The starting design was a 118-residue nanobody modelled against the acyl-coenzyme A thioesterase THEM4 from Aeromonas, at a site made mostly of strands. Every structure and effect on binding described here comes from computation, not experiment.

Target sequence: MISHARCMVCGIHNPDSLGIRFYQGEEGATEGLFIADERHQGYSDILHGGMTSTLLDAVMTHALLQRGIRGLTAELTVRFIAPIDIGSKVALSARIVDQRRGIYRLNAVASVGGIIVAKASAKFIKPKANDSAVAP

Starting nanobody: EVQLVESGGGLVQPGGSLRLSCAASGFTFEYYAFSWVRQAPGKGLEWIGRIDGQGSKKYNPSLQSLVTISRDNSKNTLYLQMNSLRAEDTATYYCARHNLITQELAYWGQGTTVTVSS

Backbone model:
């Protein structure tokens, strides 16, 4: 069984975690809130694009976890629309857009003040039971 | 629960001014963009304008000289200032919050009615 207790984004047992709580939002979406911190900047005063990608992956992962699905990211595509300034209040939102035979496709957005600043699409794959099983 | 409550409507004479308010609760206000929309009796919805969490505004070009949208994030309140009102501005005025993913107006207030009449 794959544990998220020590996740770098949401794990309550990881002292370096961002501590972001993801919740079921509107119209079946999973949402989370984040404040861009200088500790995660890339270029001066701008959130590192890798951190934006991590946050988008996390909100999509939680869209599956909230439905009891333990999926692993197989593909992640991020479109960076605008830079995210340090200090910005970033809203994350994700939804499942398709699922077939243990393959899940999700979309997510990051927004500042309600304006989309990054988008993601991803493919998640549910591990096979005999490849990742915990004892019965 | 997401709530948007408009107020400030009423009867006003032609040429007058009116400021509408929209009080928001149940969510973190500054993370969202909002629009004002109106509906005249027997007519469809007419978009007035949008304001984002940083205060940037966009207006319906046909109305932009007549209205000003603002927000006060410390009070969780949106405002619509209307000037030089005419009978054709008689309508129910709504505030609405944009959905983060689709950008569509997902949550609406109940509206406040403005009547412009002698």
């Amino acid at each position: 069984m794959i544990s998220h207790a020590r996740c770098m984004v949401c794990g309550i047992h990881n002292p370096d975690s961002l501590g972001i709580r993801f919740y079921q939002g509107e119209e079946g979406a999973t949402e989370g809130l984040f404040i861009a911190d200088e500790r995660h900047q890339g270029y001066s005063d701008i959130l590192h694009g890798g951190m934006t990608s991590t946050l988008l992956d996390a909100v999509m992962t939680h869209a599956l976890l909230q439905r009891g699905i333990r999926g692993l990211t197989a593909e992640l595509t991020v479109r960076f629309i605008a830079p995210i300034d340090i200090g910005s209040k970033v809203a994350l939102s994700a939804r499942i857009v398709d699922q077939r035979r243990g393959i899940y496709r999700l979309n997510a957005v990051a927004s500042v003040g309600g304006i989309i600043v990054a988008k993601a699409s991803a493919k998640f794959i549910k591990p096979k039971a005999n490849d990742s099983a915990v004892a019965p | 629960e997401v709530q948007l409550v408009e107020s400030g409507g009423g009867l006003v004479q032609p040429g007058g001014s009116l400021r509408l308010s929209c009080a928001a609760s149940g969510f973190t206000f500054e993370y969202y963009a909002f629009s004002w929309v109106r509906q005249a009796p027997g007519k469809g919805l007419e978009w007035i304008g949008r304001i984002d969490g940083q205060g940037s505004k966009k207006y319906n070009p046909s109305l932009q000289s007549l209205v000003t949208i603002s927000r006060d994030n410390s009070k969780n309140t949106l405002y619509l200032q209307m000037n030089s009102l005419r009978a054709e501005d008689t309508a129910t005025y709504y505030c609405a919050r944009h959905n983060l993913i689709t950008q569509e107006l997902a949550y609406w207030g109940q509206g406040t009615t403005v009547t412009v009449s002698s």

Numbering is sequential along each chain. In the binder's CDR1, Y31 lay against target L33, K89, V90 and A91 and made a backbone hydrogen bond to target G114, while E30 formed a salt bridge with target K89. In CDR2, D52 touched target I115 and G53 bonded backbone to backbone with target G113. In CDR3, R97 paired with target E26, L100 and I101 covered the target strand from A91 to R95, and Q103 reached target G114 and I116. Each mutant was built from the incumbent, the best design so far.

## Mutant 1

The predicted interaction between the target and the N99->R, A106->V variant suffered. Both original residues only grazed the target around E27, and the mutant could not be placed reliably, so the cause was unclear.

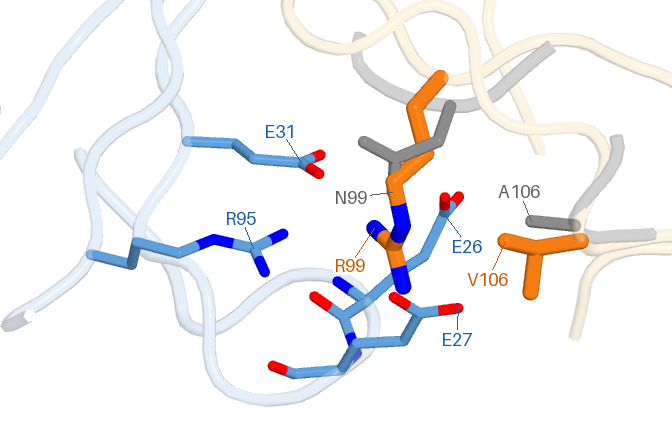
N99->R and A106->V overlaid on the earlier pose near target E26, E27 and R95, with old side chains gray, new ones orange and target residues blue. Dashes in these pictures mark polar contacts in a single prediction; the text follows the consensus of the predictions, so the two can differ.

## Mutant 2

With K57->T and I101->L, modelled binding improved greatly, and this became the incumbent. Binder position 57 made no lasting contact either way. L101 kept target S93 and R95 and traded A94 for A108 and V109. Leucine branches farther from the backbone than isoleucine, which may help it reach across strands, though neither swap was tried alone.

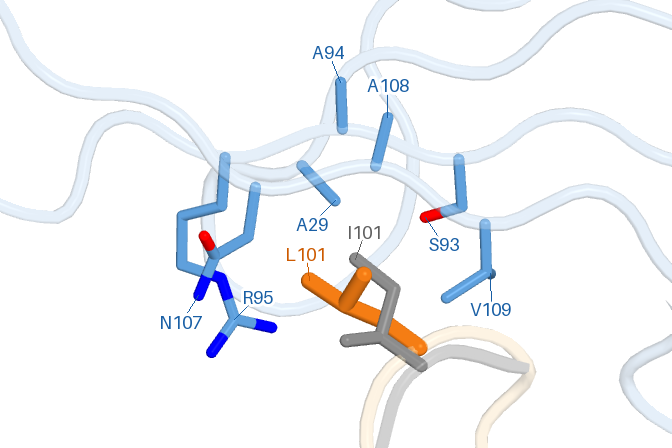
I101->L among target S93, R95, A108 and V109.

## Mutant 3

When L100->K was made, binding was expected to be far poorer. The lysine kept contact with target A91 and gained a salt bridge to target E31, but binder Y31 lost target V90 and A91. The charge pair apparently could not repay the lost hydrophobic packing.

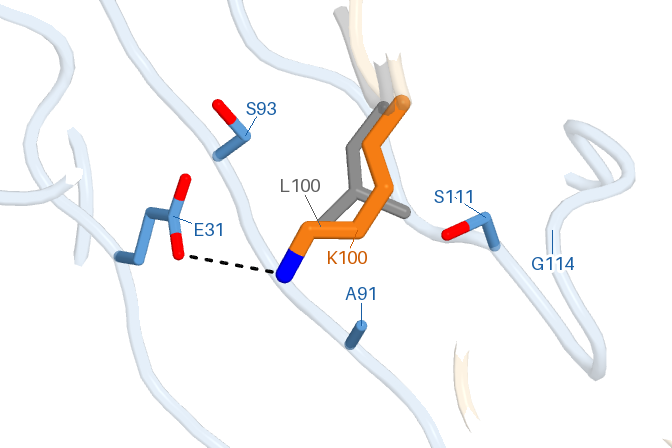
L100->K near target E31, A91 and S93.

## Mutant 4

With Y32->H applied, predicted binding was roughly maintained, and the incumbent stayed. Both rings merely brushed target G113 and G114, and the tyrosine's faint contacts with target E26 and E31 seemed dispensable.

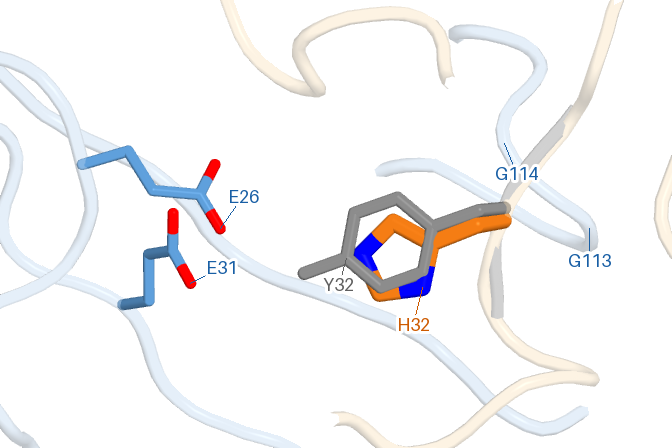
Y32->H near target E26, E31, G113 and G114.

## Mutant 5

Under Y31->D and Y32->F, computed binding was far worse, and no dependable pose emerged. Aspartate put a small, charged group where a ring had covered target L33, V90 and A91. That seems costlier than removing a hydroxyl at binder position 32, but the swaps were not separated.

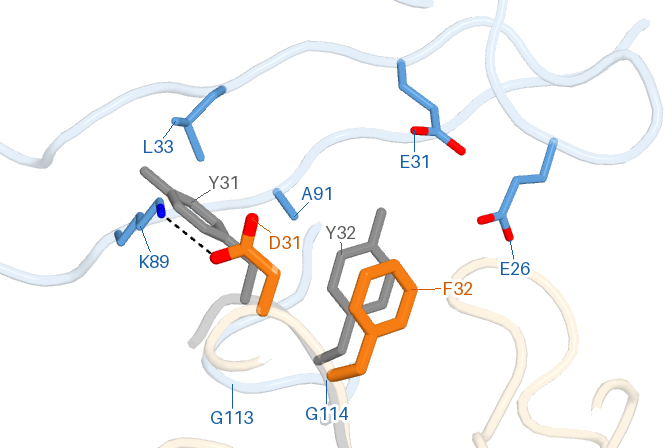
Y31->D and Y32->F with target E31, L33, K89 and A91.

## Mutant 6

The modelled interaction of the Y31->I, Q103->K variant with the target suffered badly, and its placement was uncertain. It gave up both the broad tyrosine ring and the glutamine amide that bonded to the backbone of target G114. Either loss could have been responsible.

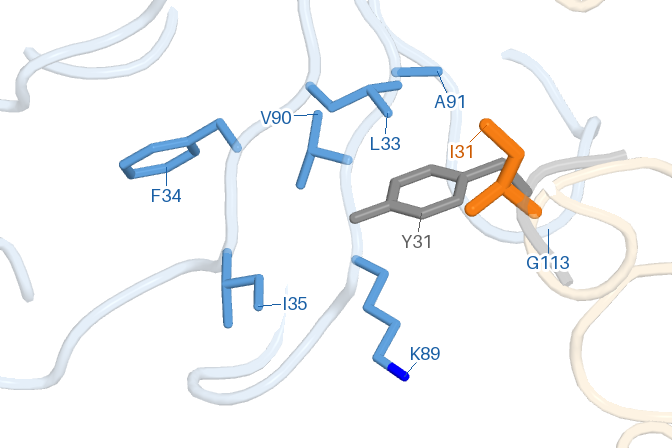
Y31->I overlaid on the earlier pose near target L33, K89, V90 and A91.

## Mutant 7

With A33->G and G53->D, predicted binding weakened sharply, leaving no trustworthy pose. In the incumbent, both residues made backbone hydrogen bonds to target G113, and A33 also rested on target G114. Glycine may have loosened CDR1, or aspartate may have crowded the target loop.

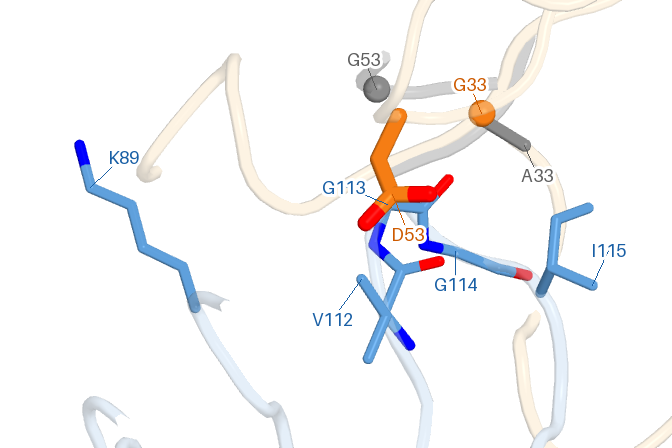
A33->G and G53->D overlaid on the earlier pose beside target V112 through I115.

## Mutant 8

When G53->L was made, binding was expected to be much poorer. Again the complex could not be modelled with confidence. Together with the aspartate result, this single swap suggested that the close backbone approach to target G113 leaves little room for a side chain.

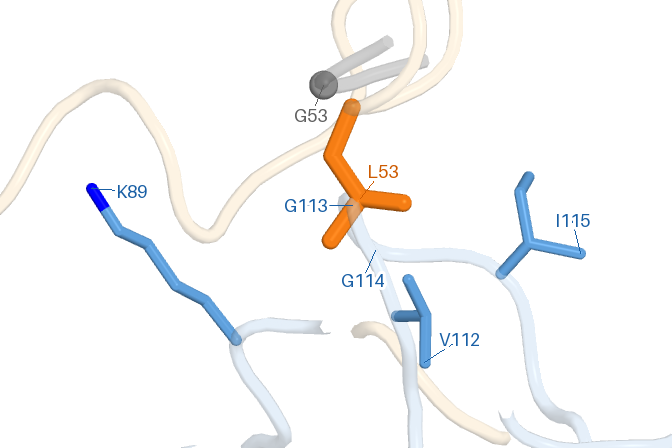
G53->L overlaid on the earlier pose beside target V112, G113 and G114.

## Mutant 9

With Q54->W applied, computed binding was greatly reduced. Glutamine had only skimmed target V112, whereas tryptophan lay against both V112 and I115. The contacts did not explain the loss, but they showed that more hydrophobic contact need not help.

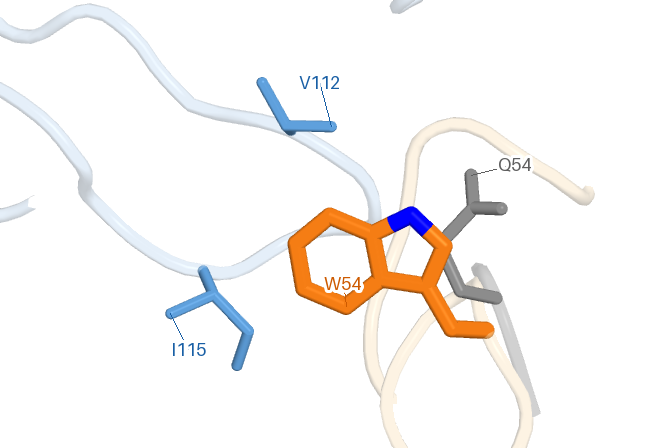
Q54->W beside target V112 and I115.

## Mutant 10

Under R50->L and R97->K, predicted binding was essentially unaffected, and neither swap was kept. Lysine preserved the salt bridge to target E26, suggesting that either positive residue serves, while position 50 gave up a marginal contact with target I115. Elsewhere, binder T28 and Y32 engaged target L33 and E31 respectively, and binder Y107 left target E26.

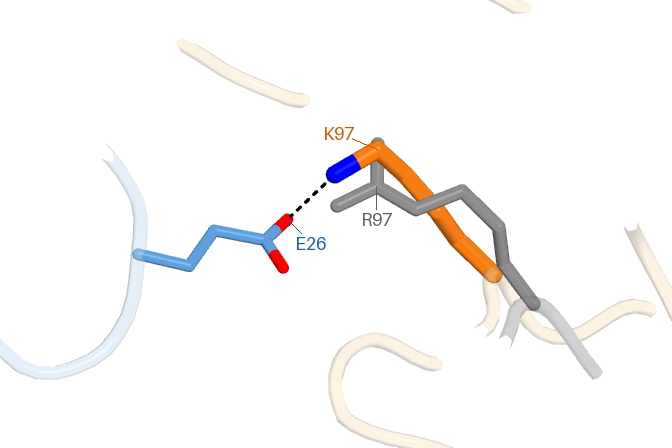
R97->K beside target E26.

## Mutant 11

The computed interaction between the target and the N99->D, L101->V variant suffered heavily. Binder N99 had hydrogen-bonded to target E26, and aspartate instead put a like charge beside it. The shorter valine kept target R95 and V109 but lost S93 and A108. Repulsion and thinner packing were both plausible causes.

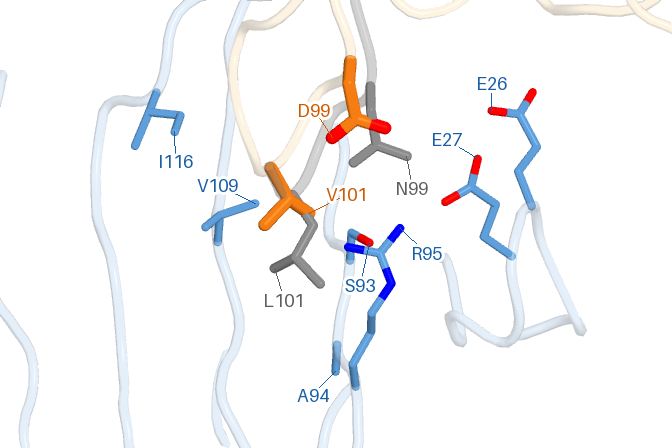
N99->D and L101->V with target E26, S93, R95 and V109.

## Mutant 12

With D52->S and N99->D, modelled binding improved, giving a new incumbent. Serine kept the contact with target I115, perhaps benefiting from having no charge beside that nonpolar residue. This time D99 formed a salt bridge with target R95, so its role appeared to depend on the accompanying swap. Binder V2 also met target E26 and binder Y32 bonded to target E31, while binder L101 lost target S93. Neither swap could be credited alone.

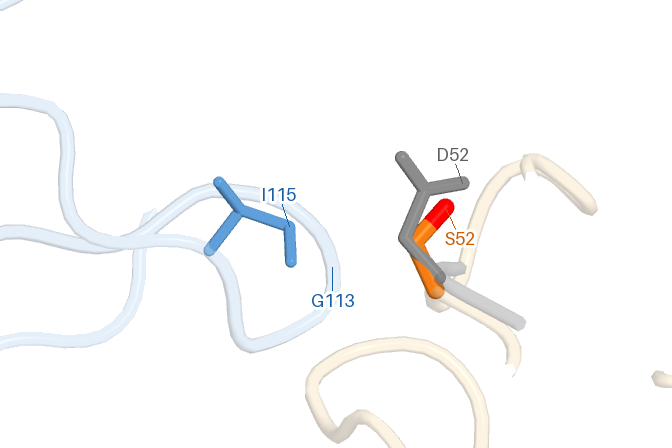
D52->S near target G113 and I115.

## Mutant 13

When L100->V and L101->V were made, binding was expected to be far poorer, and no reliable pose was found. The leucines had covered target A91, S93, R95 and N107 through V109. Valines probably lacked the reach to span that surface.

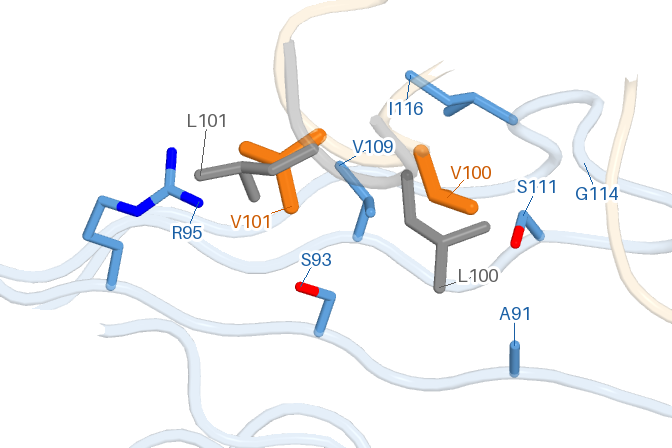
L100->V and L101->V overlaid on the earlier pose near target A91, S93, R95 and V109.

## Mutant 14

With L105->M applied, predicted binding was about the same, and the incumbent stood. Neither side chain consistently reached the target. Binder A33 lost its backbone bond to target G113 at no evident cost.

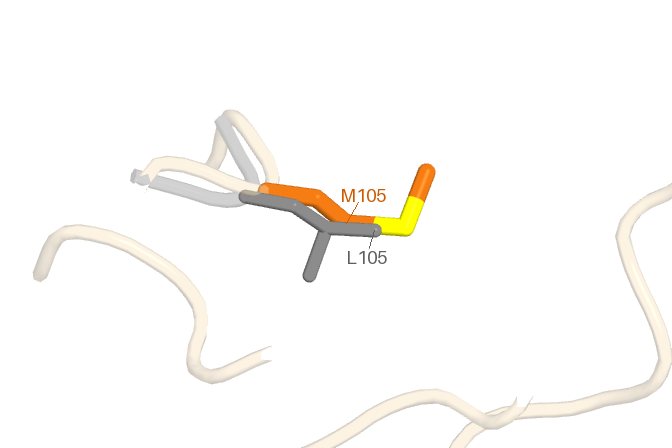
L105->M, with no target residue close enough to draw.

## Mutant 15

Under Q103->N, modelled binding was much worse. Glutamine had bonded to the backbone of target G114 and leaned on target I116, whereas asparagine scarcely reached G114. It carries the same amide on a chain one carbon shorter, so length appeared decisive.

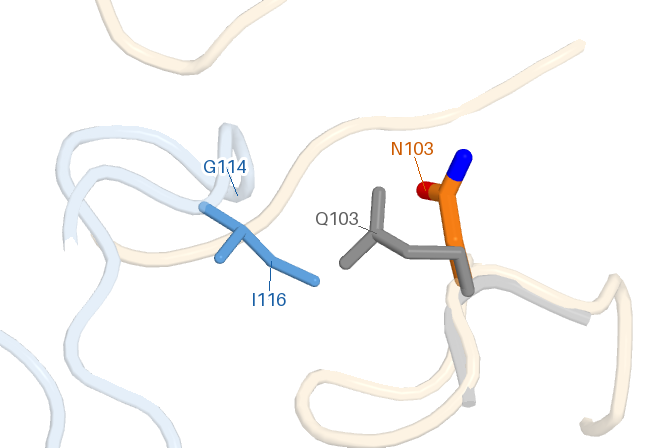
Q103->N near target G114 and I116.

## Mutant 16

The predicted interaction of the T28->D, L101->V variant with the target suffered severely, and its pose was doubtful. A charge replaced the threonine lying against target L33, and position 101 was shortened again. Every mutant carrying V101 fared far worse, which cast suspicion on valine without isolating it.

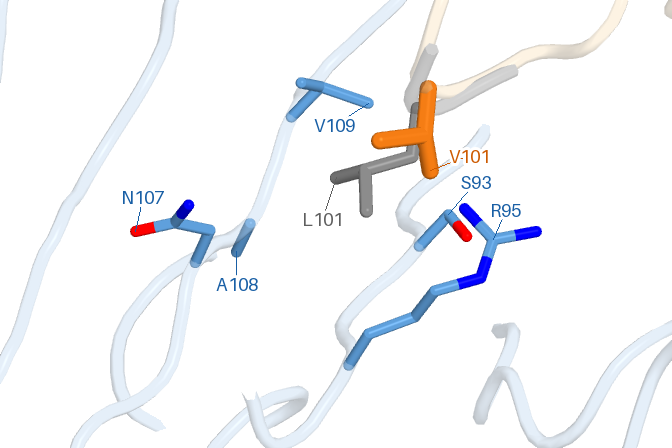
L101->V with target R95, N107, A108 and V109.

## Mutant 17

With Y32->W and L100->I, computed binding weakened. Tryptophan traded the hydrogen bond to target E31 for glancing contacts, although isoleucine touched more of the target than leucine had. Binder D99 now sat near the like-charged target E31, and binder V2 and A33 lost their links to target E26 and G113. These disturbances may have outweighed the added packing.

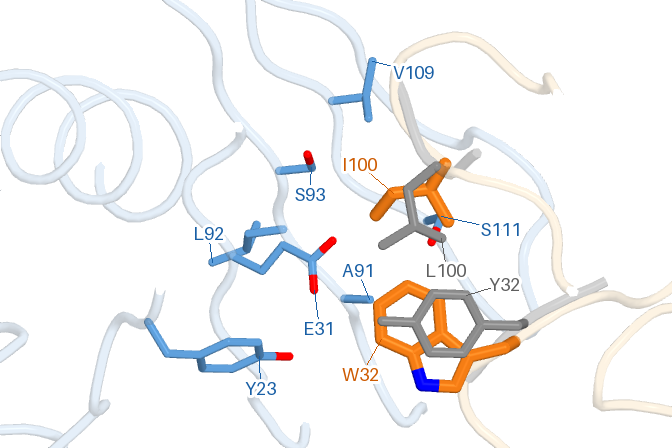
Y32->W and L100->I near target Y23, E31, A91 and S93.

## Mutant 18

When T28->P was made, binding was expected to be better, and the swap was kept. Both residues rested on target L33, so the contacts alone did not explain the gain. Proline's nonpolar ring may suit that leucine better, or it may stiffen CDR1.

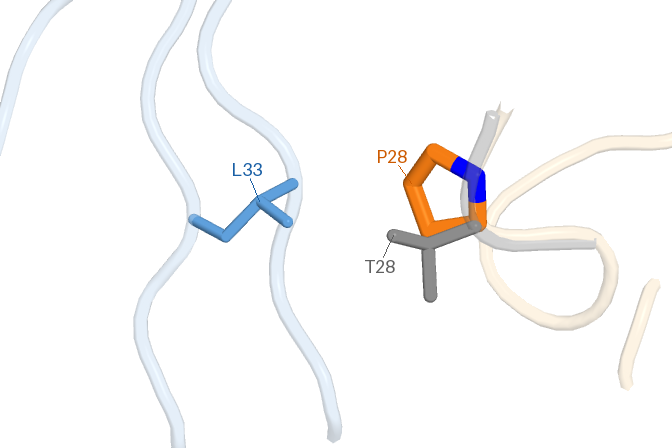
T28->P beside target L33.

## The final design

The best design was mutant 18, carrying T28->P, D52->S, K57->T, N99->D and I101->L. Its interface was modelled confidently, and its predicted binding was far better than that of the starting design.

Final nanobody: EVQLVESGGGLVQPGGSLRLSCAASGFPFEYYAFSWVRQAPGKGLEWIGRISGQGSTKYNPSLQSLVTISRDNSKNTLYLQMNSLRAEDTATYYCARHDLLTQELAYWGQGTTVTVSS

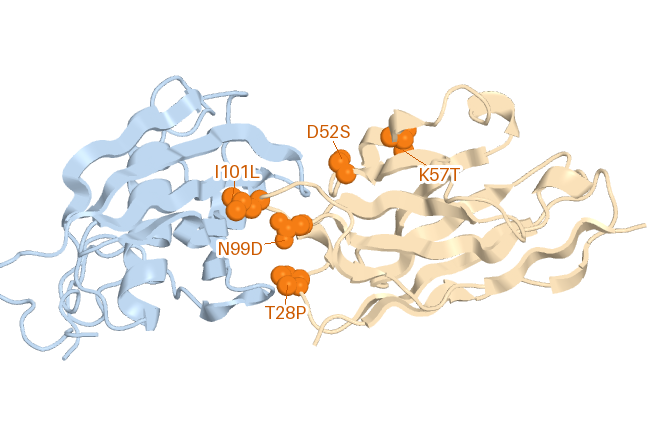
The final complex, with the target pale blue, the binder pale orange and side chains that differ from the start as orange spheres.

## What the predictions favored

The predictions favored nonpolar cover over the target's strands: binder P28 on target L33, the Y31 ring on target L33 and K89 through A91, and leucines at binder positions 100 and 101 across target A91, S93, R95 and V109. They also favored a close backbone fit to the target's G113 and G114 loop, with glycine at binder position 53 and the full length of glutamine at 103. Charge pairs completed the interface, joining binder E30 to target K89, arginine or lysine at binder 97 to target E26, and binder D99, introduced alongside S52, to target R95.

Single swaps argued against bulk at binder position 53, tryptophan at 54, lysine at 100 and a shorter amide at 103. Paired swaps warned less directly against replacing binder Y31, shortening the leucines at 100 and 101 to valine, or leaving an acidic side chain beside target E26 or E31.